Side chains at the interface of a minibinder and an AsnC-type protein

The target is an HTH asnC-type domain-containing protein from Phenylobacterium, and the sequence used here may represent just one domain of it.

Target sequence: MELQLDRLDMRILSALQESNQTSAQELADRVPLSASAIQRRIRSYRHSGVITADVSVLNPKVSGEHISVVLLIQLAQQGPVSAADVRGRLGRSPQVQVIMEIAGAYDLMCIAMFESMESFNAFADAQIAGHPSVGRYEAIFVRRRVKFGTTIPL

The binding site runs along a β-strand of the target and takes in the helices and loops beside it. The binder, a 91-residue minibinder, pairs its second strand with that target strand through backbone hydrogen bonds.

Starting binder sequence: SPSWSSAEPGLKVNKDLLGDDYYLFSFRFDRKKNIFLFSAYSAKSGREVLSYSGSASVSLSEFFDDGKKEAKEIGPELAEVFLAFFNARVR

The predicted pose of the binder on its target:
Amino acid sequence: MELQLDRLDMRILSALQESNQTSAQELADRVPLSASAIQRRIRSYRHSGVITADVSVLNPKVSGEHISVVLLIQLAQQGPVSAADVRGRLGRSPQVQVIMEIAGAYDLMCIAMFESMESFNAFADAQIAGHPSVGRYEAIFVRRRVKFGTTIPL
Amino acid sequence: SPSWSSAEPGLKVNKDLLGDDYYLFSFRFDRKKNIFLFSAYSAKSGREVLSYSGSASVSLSEFFDDGKKEAKEIGPELAEVFLAFFNARVR
Repeated sequence: MELQLDRLDMRILSALQESNQTSAQELADRVPLSASAIQRRIRSYRHSGVITADVSVLNPKVSGEHISVVLLIQLAQQGPVSAADVRGRLGRSPQVQVIMEIAGAYDLMCIAMFESMESFNAFADAQIAGHPSVGRYEAIFVRRRVKFGTTIPL
Repeated sequence: SPSWSSAEPGLKVNKDLLGDDYYLFSFRFDRKKNIFLFSAYSAKSGREVLSYSGSASVSLSEFFDDGKKEAKEIGPELAEVFLAFFNARVR
């Protein structure tokens, strides 16, 4: 990922975080660059990985109500191989939205969504309790999703 | 939060905390102790209303089914806590 960004890059990226549908021509009204120069910068952000994805963010109610869970996982063995294997399995799971390595009594924090308690039970049995490197886990069931966002302060 | 240090199989209840508007839930697994632990907390006080522990050698579905059966045998008000959990959804 290329990380050498100037002040104009930051202004362009800030605008795109507000609305990814903002055109290069609209941005040219807001920054001292031509629309073609802005298009080249935006293309570069995608190639370099500064912009990691272009996706629609859906209201979760579109597919009905879901169960959201905060998972705190403590590894049975401390080591880079065991941690990497657990992270890899969780990272490939479409139900898992967030994986964080954290300090304290737990090694990993995850946020995941499931269509039902049965789906959660199956996932936990297979992917968490079934993994020998997991010593403990706690699942804290979310009552209300007050805020869930991806923006970075720029 | 519930303690893991001396958890015994079975259902434990604080009846004085039943009848809350809603509950908060957690679930725990410990490989070394080979236990599952389900907990419900009063939203008003933060205190534990109910805990149910059992063997982690069974599936989670079996664990919860066993907990519901034990709750029903003790009293219908305890079944309401389990029903609230299974009907919980993100708001």

All structures and outcomes here come from computational prediction rather than measurement, so real binding may differ. Each variant makes one mutation in the baseline, the best binder so far, and is compared with it.

Q: What does R31K, in the loop after the binder's second strand, do to the starting design?

A: Predicted affinity falls, so R31 stays. The arginine hydrogen-bonds to the backbone of target A129, H131 and V134, and it rests against G135, with which it also forms a main-chain hydrogen bond. With lysine, the binder cannot be placed reliably. Lysine keeps the positive charge, but its single amino group probably cannot reach several backbone carbonyls at once, as arginine's broad guanidinium group can.

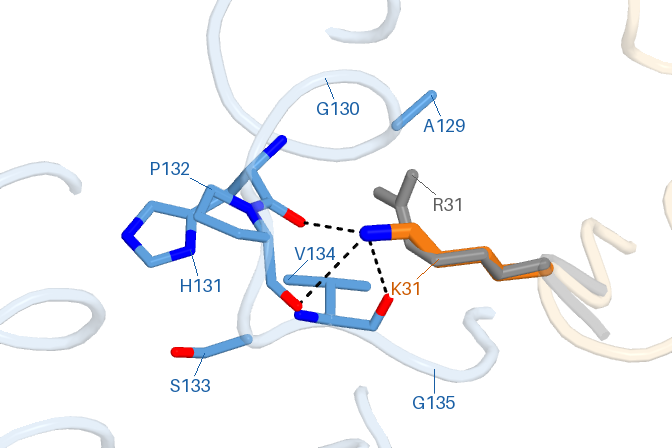
R31K beside target A129, H131, V134 and G135, with the old side chain in gray, the new one in orange and target residues in blue. Dashes in these pictures mark polar contacts in a single prediction; the text counts only contacts that most of the models share.

Q: How does Y22A, in the loop before the binder's second strand, fare?

A: Predicted binding is about the same, and the baseline keeps Y22. The tyrosine lies against target R143, whereas alanine finds no steady partner. Binder D30 also stops packing against target R136. Neither of these contacts appears to contribute much.

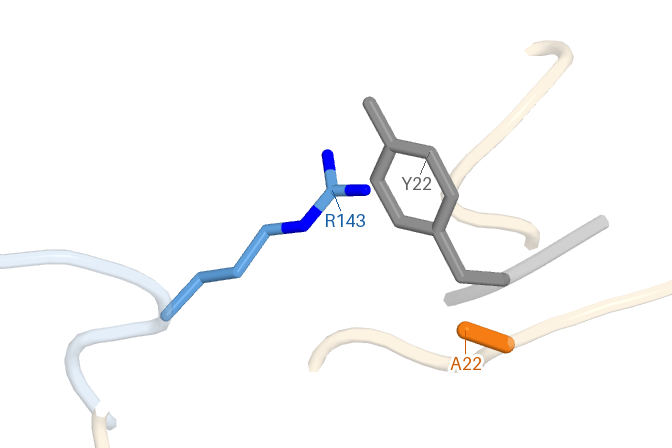
Y22A shown with target R143.

Q: What follows from R89E, a charge reversal in the binder's C-terminal loop?

A: Predicted affinity holds roughly level, and the mutation is not kept. Arginine contacts target E65, H66 and I67, while glutamate makes no lasting contact. Binder V90 also loses its backbone hydrogen bond with target H66 and its contact with S68, but binder S61 gains a hydrogen bond to target N121. Either the gain offsets the losses or this part of the tail matters little.

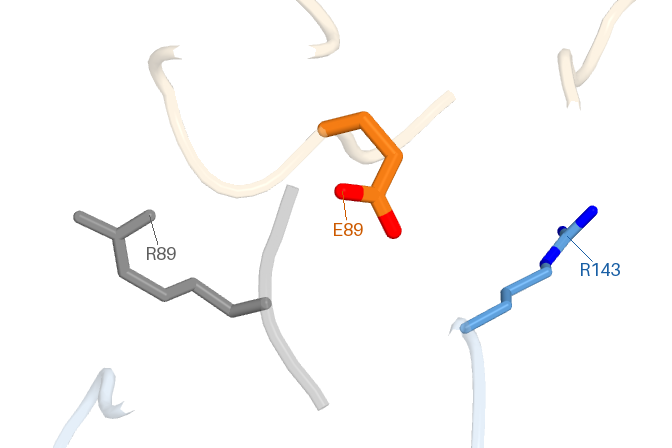
R89E near target R143, with the old binder laid onto the new pose.

Q: What happens when R31N puts a short, neutral amide in the loop after the second strand?

A: The mutation is predicted to weaken binding greatly and is dropped. No dependable model of the complex emerges, so the new contacts are unknown. Asparagine can donate hydrogen bonds, but it likely lacks the reach to replace those that arginine makes to the backbone of target A129, H131 and V134.

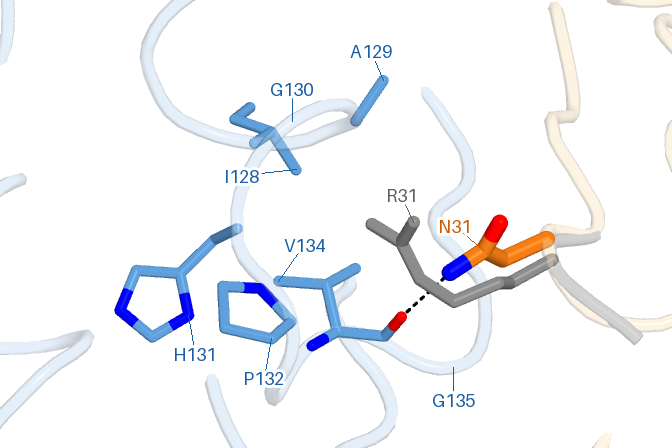
R31N with target residues I128 through P132, V134 and G135.

Q: How does the binder respond to F29N in its second strand?

A: Predicted binding is weaker, and F29 remains. Phenylalanine sits against target A129 and Y137 while its backbone hydrogen-bonds with Y137. The variant's position on the target is uncertain. Asparagine could in principle make the same backbone bond, so the loss of the large nonpolar ring is the likelier cause.

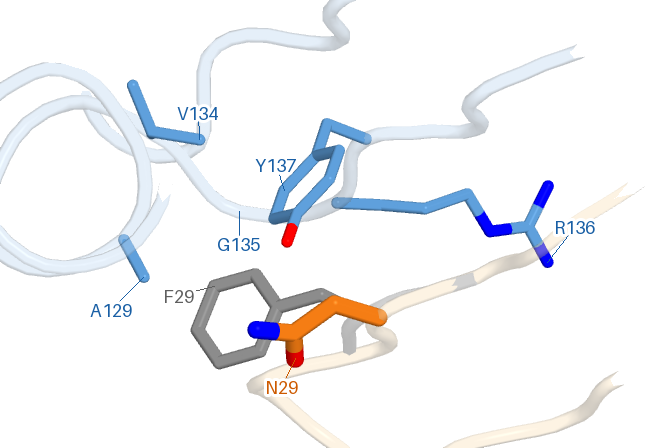
F29N alongside target A129 and V134 through Y137.

Q: What is the effect of F36D in the binder's third strand?

A: It is computed to be highly unfavorable and is discarded. F36 only grazes target D125, and the variant has no trustworthy bound structure, so the contacts do little to explain so large an effect. The ring may support the binder's own fold, and an aspartate might also be repelled by D125.

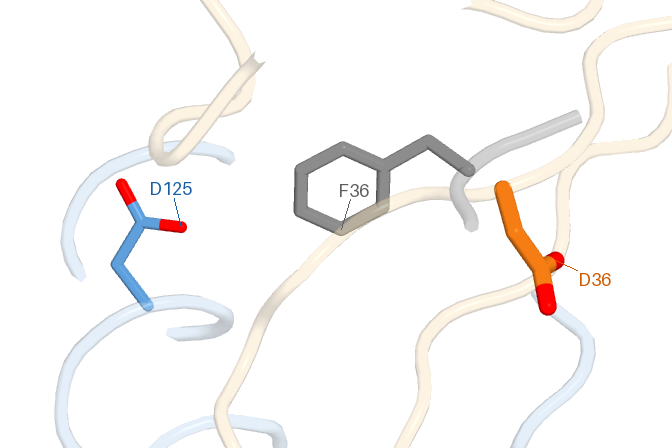
F36D near target D125, with the variant laid onto the earlier design's pose.

Q: What does S26V do in the binder's second strand?

A: Predicted affinity rises, and S26V joins the baseline. Serine makes only glancing contact with target E138 through F141, whereas valine settles against I140. Its branched, nonpolar side chain suits an isoleucine neighbor. Valine also favors β-structure, which may steady the strand that pairs with the target.

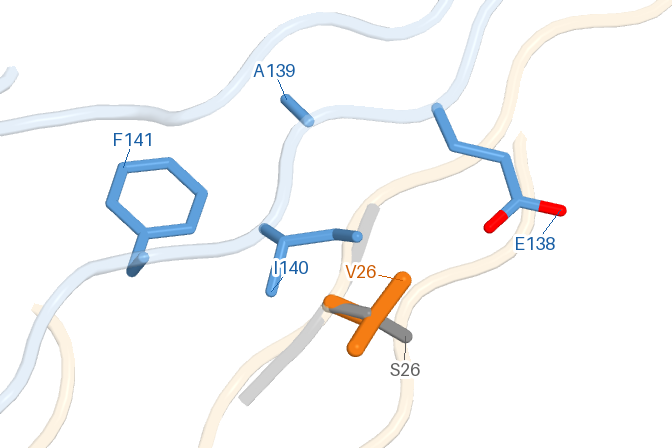
S26V opposite target E138, A139, I140 and F141.

Q: With V26 in place, how does F29D in the same strand compare?

A: Predicted affinity decreases sharply, so the baseline is unchanged. Here F29 touches target A129, R136 and Y137 and pairs with the backbone of Y137, while the aspartate variant cannot be docked with any certainty. Like asparagine, aspartate removes the ring. It also brings a charge that would be costly to bury, which may explain the larger drop.

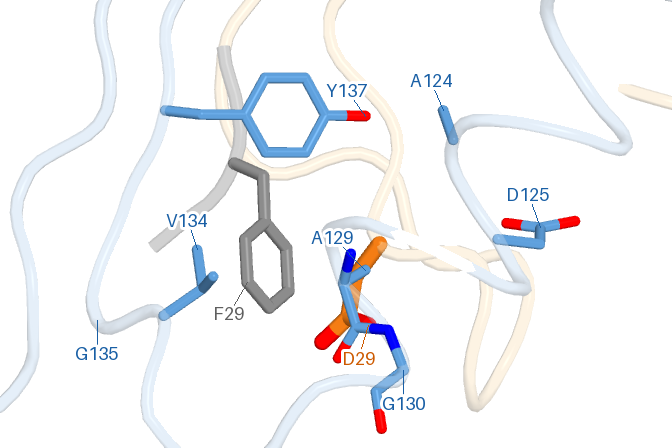
F29D with target D125, A129, V134 and Y137, the variant laid onto the earlier design's pose.

Q: What comes of R91F at the binder's C-terminus?

A: There is little change in predicted binding, and R91 is retained. Arginine forms a backbone hydrogen bond with target R143 and leans on it, bringing like charges together. Phenylalanine merely brushes target K61, H66 and R143. Binder R89 also loses contact with target H66 and I67, as does binder V90 with target R145. Relief of repulsion may balance these losses, or the tail may simply be tolerant.

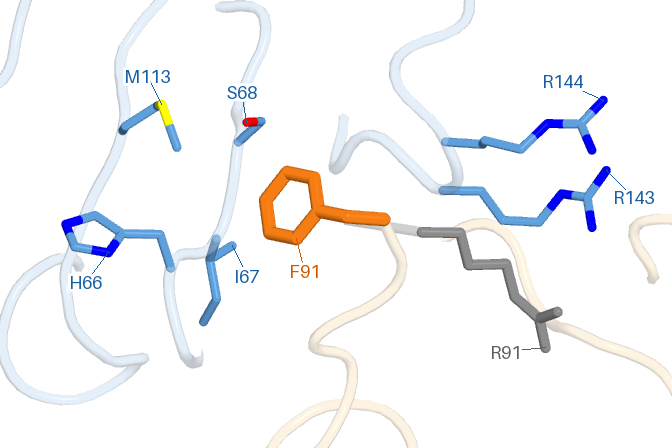
R91F among target H66, I67, S68, R143 and R144.

Q: How does the charge reversal R31E, just after the second strand, turn out?

A: Predicted binding is much weaker, and arginine stays. The prediction gives no reliable arrangement for this variant. Arginine donates hydrogen bonds to the backbone of target A129, H131 and V134, which a glutamate carboxylate cannot do, and the carbonyl oxygens there would probably repel it.

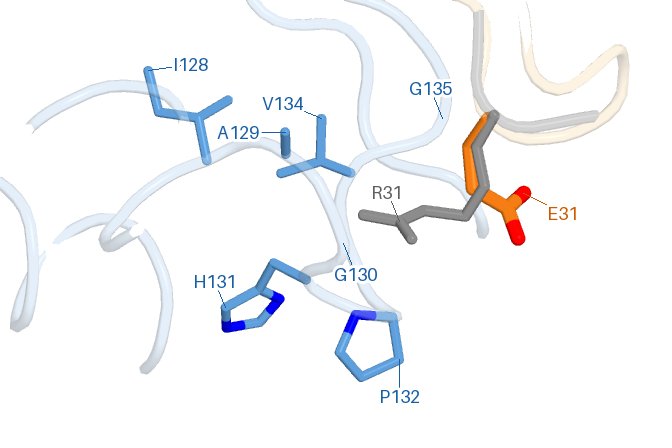
R31E shown with target A129, G130, H131, P132, V134 and G135.

Q: What does P2W, near the binder's N-terminus, do?

A: It is computed to be roughly neutral and is not carried forward. Proline rests on target R136, while tryptophan only skims E138. Elsewhere, binder R31 gains contact with target P132. The large ring seems to find no pocket to fill from this loop.

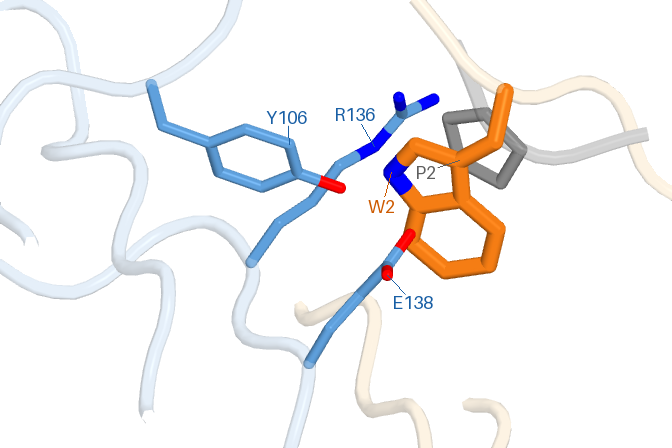
P2W near target Y106, R136 and E138.

Q: What is the result of F27L in the binder's second strand?

A: Predicted affinity increases greatly, and the baseline now carries both S26V and F27L. Leucine keeps phenylalanine's contact with target Y137 and its backbone hydrogen bond with A139, and it adds contact with F120 in the neighboring target helix. Binder R31 also comes against target P132, and binder R91 gains a backbone hydrogen bond with target R145. The smaller, branched side chain may fit better between the target's aromatic rings, letting the whole binder seat more closely.

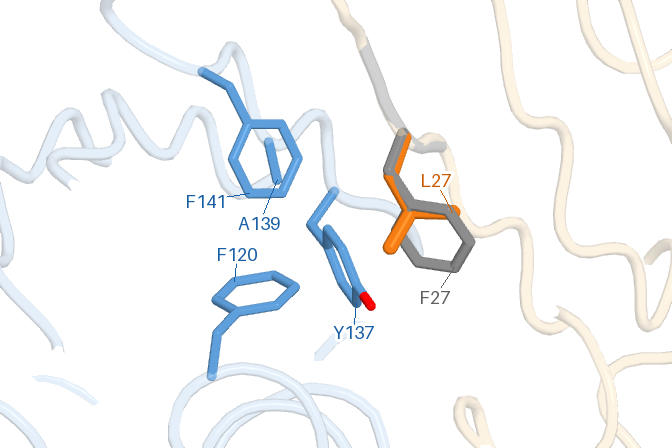
F27L among target F120, Y137, A139 and F141.

Q: On this baseline, how does F29W in the same strand fare?

A: Predicted affinity is essentially unchanged, so F29 stays. Tryptophan preserves the contacts with target A129, R136 and Y137, including the backbone bond, and extends to V134 and G135. Meanwhile, binder L60 trades packing against target D125 for F120, and binder W4 loses a hydrogen bond to target E138. The site appears to have room for a larger ring without rewarding it overall.

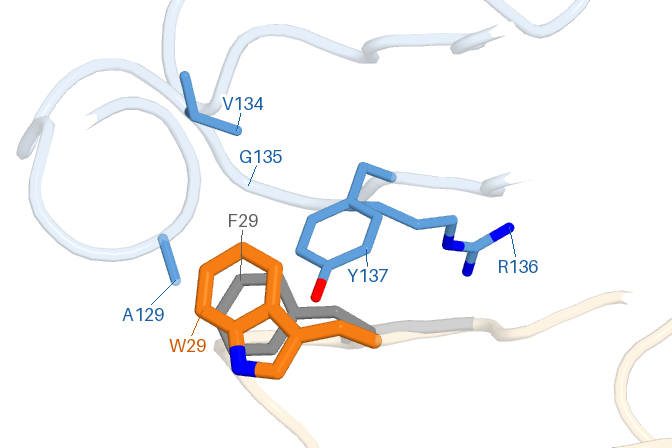
F29W with target A129, V134, G135, R136 and Y137.

Q: What happens with L27N, which puts a polar side chain of similar size in the second strand?

A: Predicted affinity falls steeply, and L27 is kept. Leucine nestles against target F120 and Y137 and pairs with the backbone of A139, but asparagine yields no credible bound structure. An amide here would probably give up its bonds to water without finding good replacements on this largely nonpolar patch.

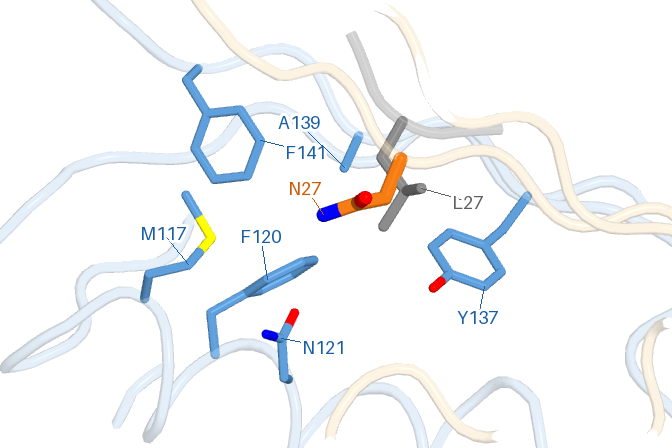
L27N among target M117, F120, N121, Y137, A139 and F141.

Q: How does R31M, a long but uncharged replacement in the loop after that strand, compare?

A: It is predicted to weaken binding substantially and is set aside. Methionine keeps the main-chain bond with target G135 and touches A129, G135 and Y137, but the hydrogen bonds to the backbone of A129, H131 and V134 vanish, along with the P132 contact. Binder L27 shifts from target Y137 to F141, and binder F29 loses target A129 and R136. Binder L60 gains target F120, while binder K33 approaches the like charge of target R136. Taken with the other mutations at this position, this suggests that arginine's hydrogen bonds hold this end of the interface in place.

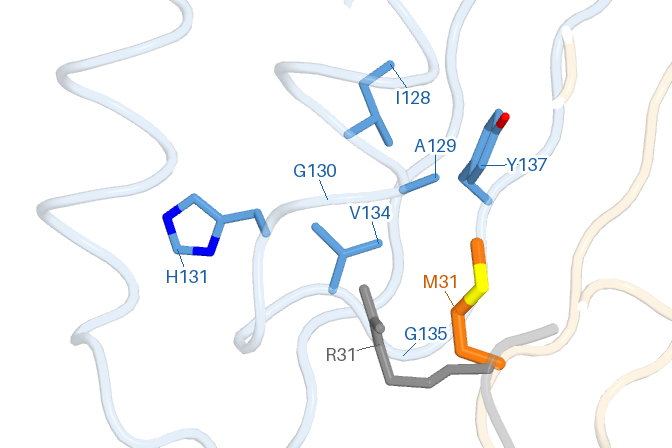
R31M beside target A129, H131, V134, G135 and Y137.

Q: What does adding a hydroxyl through F29Y do in the second strand?

A: Predicted binding stays about level, and the baseline keeps phenylalanine. Tyrosine still meets target A129 and Y137 and makes the backbone bond with Y137. It loses the R136 contact, and binder W4 no longer hydrogen-bonds to target E138. As with tryptophan, keeping an aromatic ring seems to be enough.

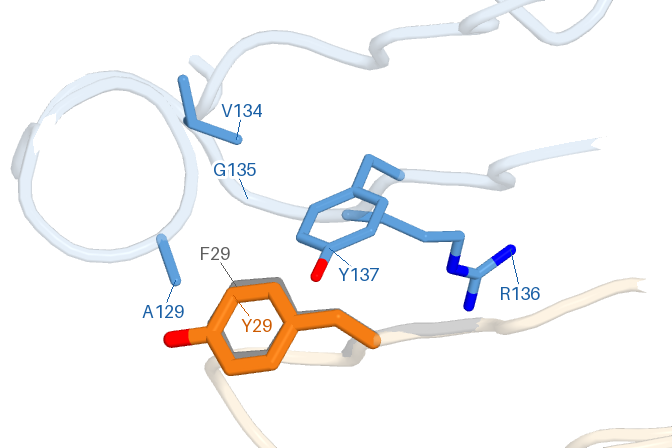
F29Y next to target A129 and V134 through Y137.

Q: What is the effect of R91K at the binder's C-terminus?

A: The mutation is computed to be about neutral and is not adopted. Lysine keeps the backbone hydrogen bonds with target R143 and R145 and still lies against the like-charged R143, losing only the contact with R144. Those hydrogen bonds use the main chain, which may be one reason the side chain matters little.

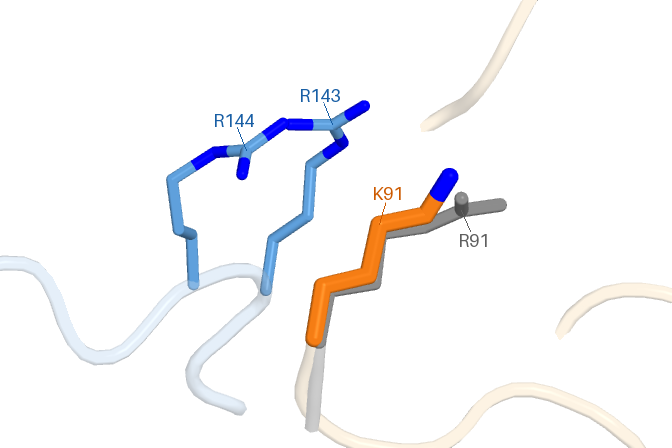
R91K shown with target R143 and R144.

The best design overall carries S26V and F27L. Its predicted binding is much stronger than that of the starting design, and its interface is modelled with confidence.

Final binder sequence: SPSWSSAEPGLKVNKDLLGDDYYLFVLRFDRKKNIFLFSAYSAKSGREVLSYSGSASVSLSEFFDDGKKEAKEIGPELAEVFLAFFNARVR

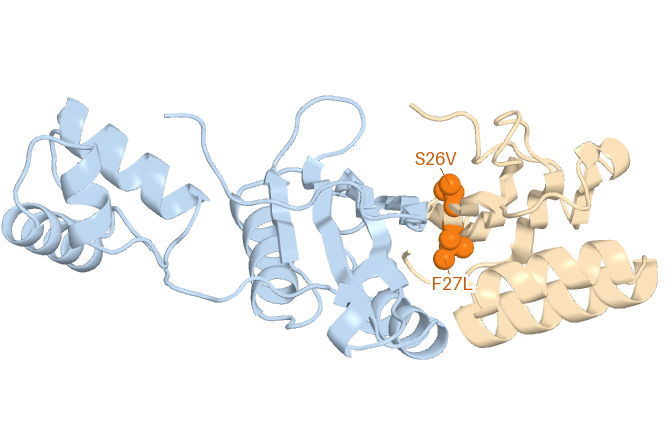
The whole final complex, with the target in pale blue, the binder in pale orange and the side chains changed by S26V and F27L as orange spheres.

For this target, the predictions favor a binder strand that pairs with the backbone of target Y137, A139 and F141 and presents well-fitted nonpolar side chains. Binder position 26 does better with valine than serine against target I140. Position 27 prefers leucine to phenylalanine or asparagine against target F120 and Y137. Position 29 calls for an aromatic ring beside target A129 and Y137, with phenylalanine, tyrosine and tryptophan about equal. Position 31 calls for arginine to hydrogen-bond to the backbone of target A129, H131 and V134, since neither charge nor length alone substitutes for it.

The predictions argue against replacing binder R31, and against asparagine at position 27, asparagine or aspartate at 29, and aspartate at 36, even though F36 hardly meets the target. Binder loop positions 2, 22, 89 and 91 tolerate the mutations tried, with no clear change in predicted affinity.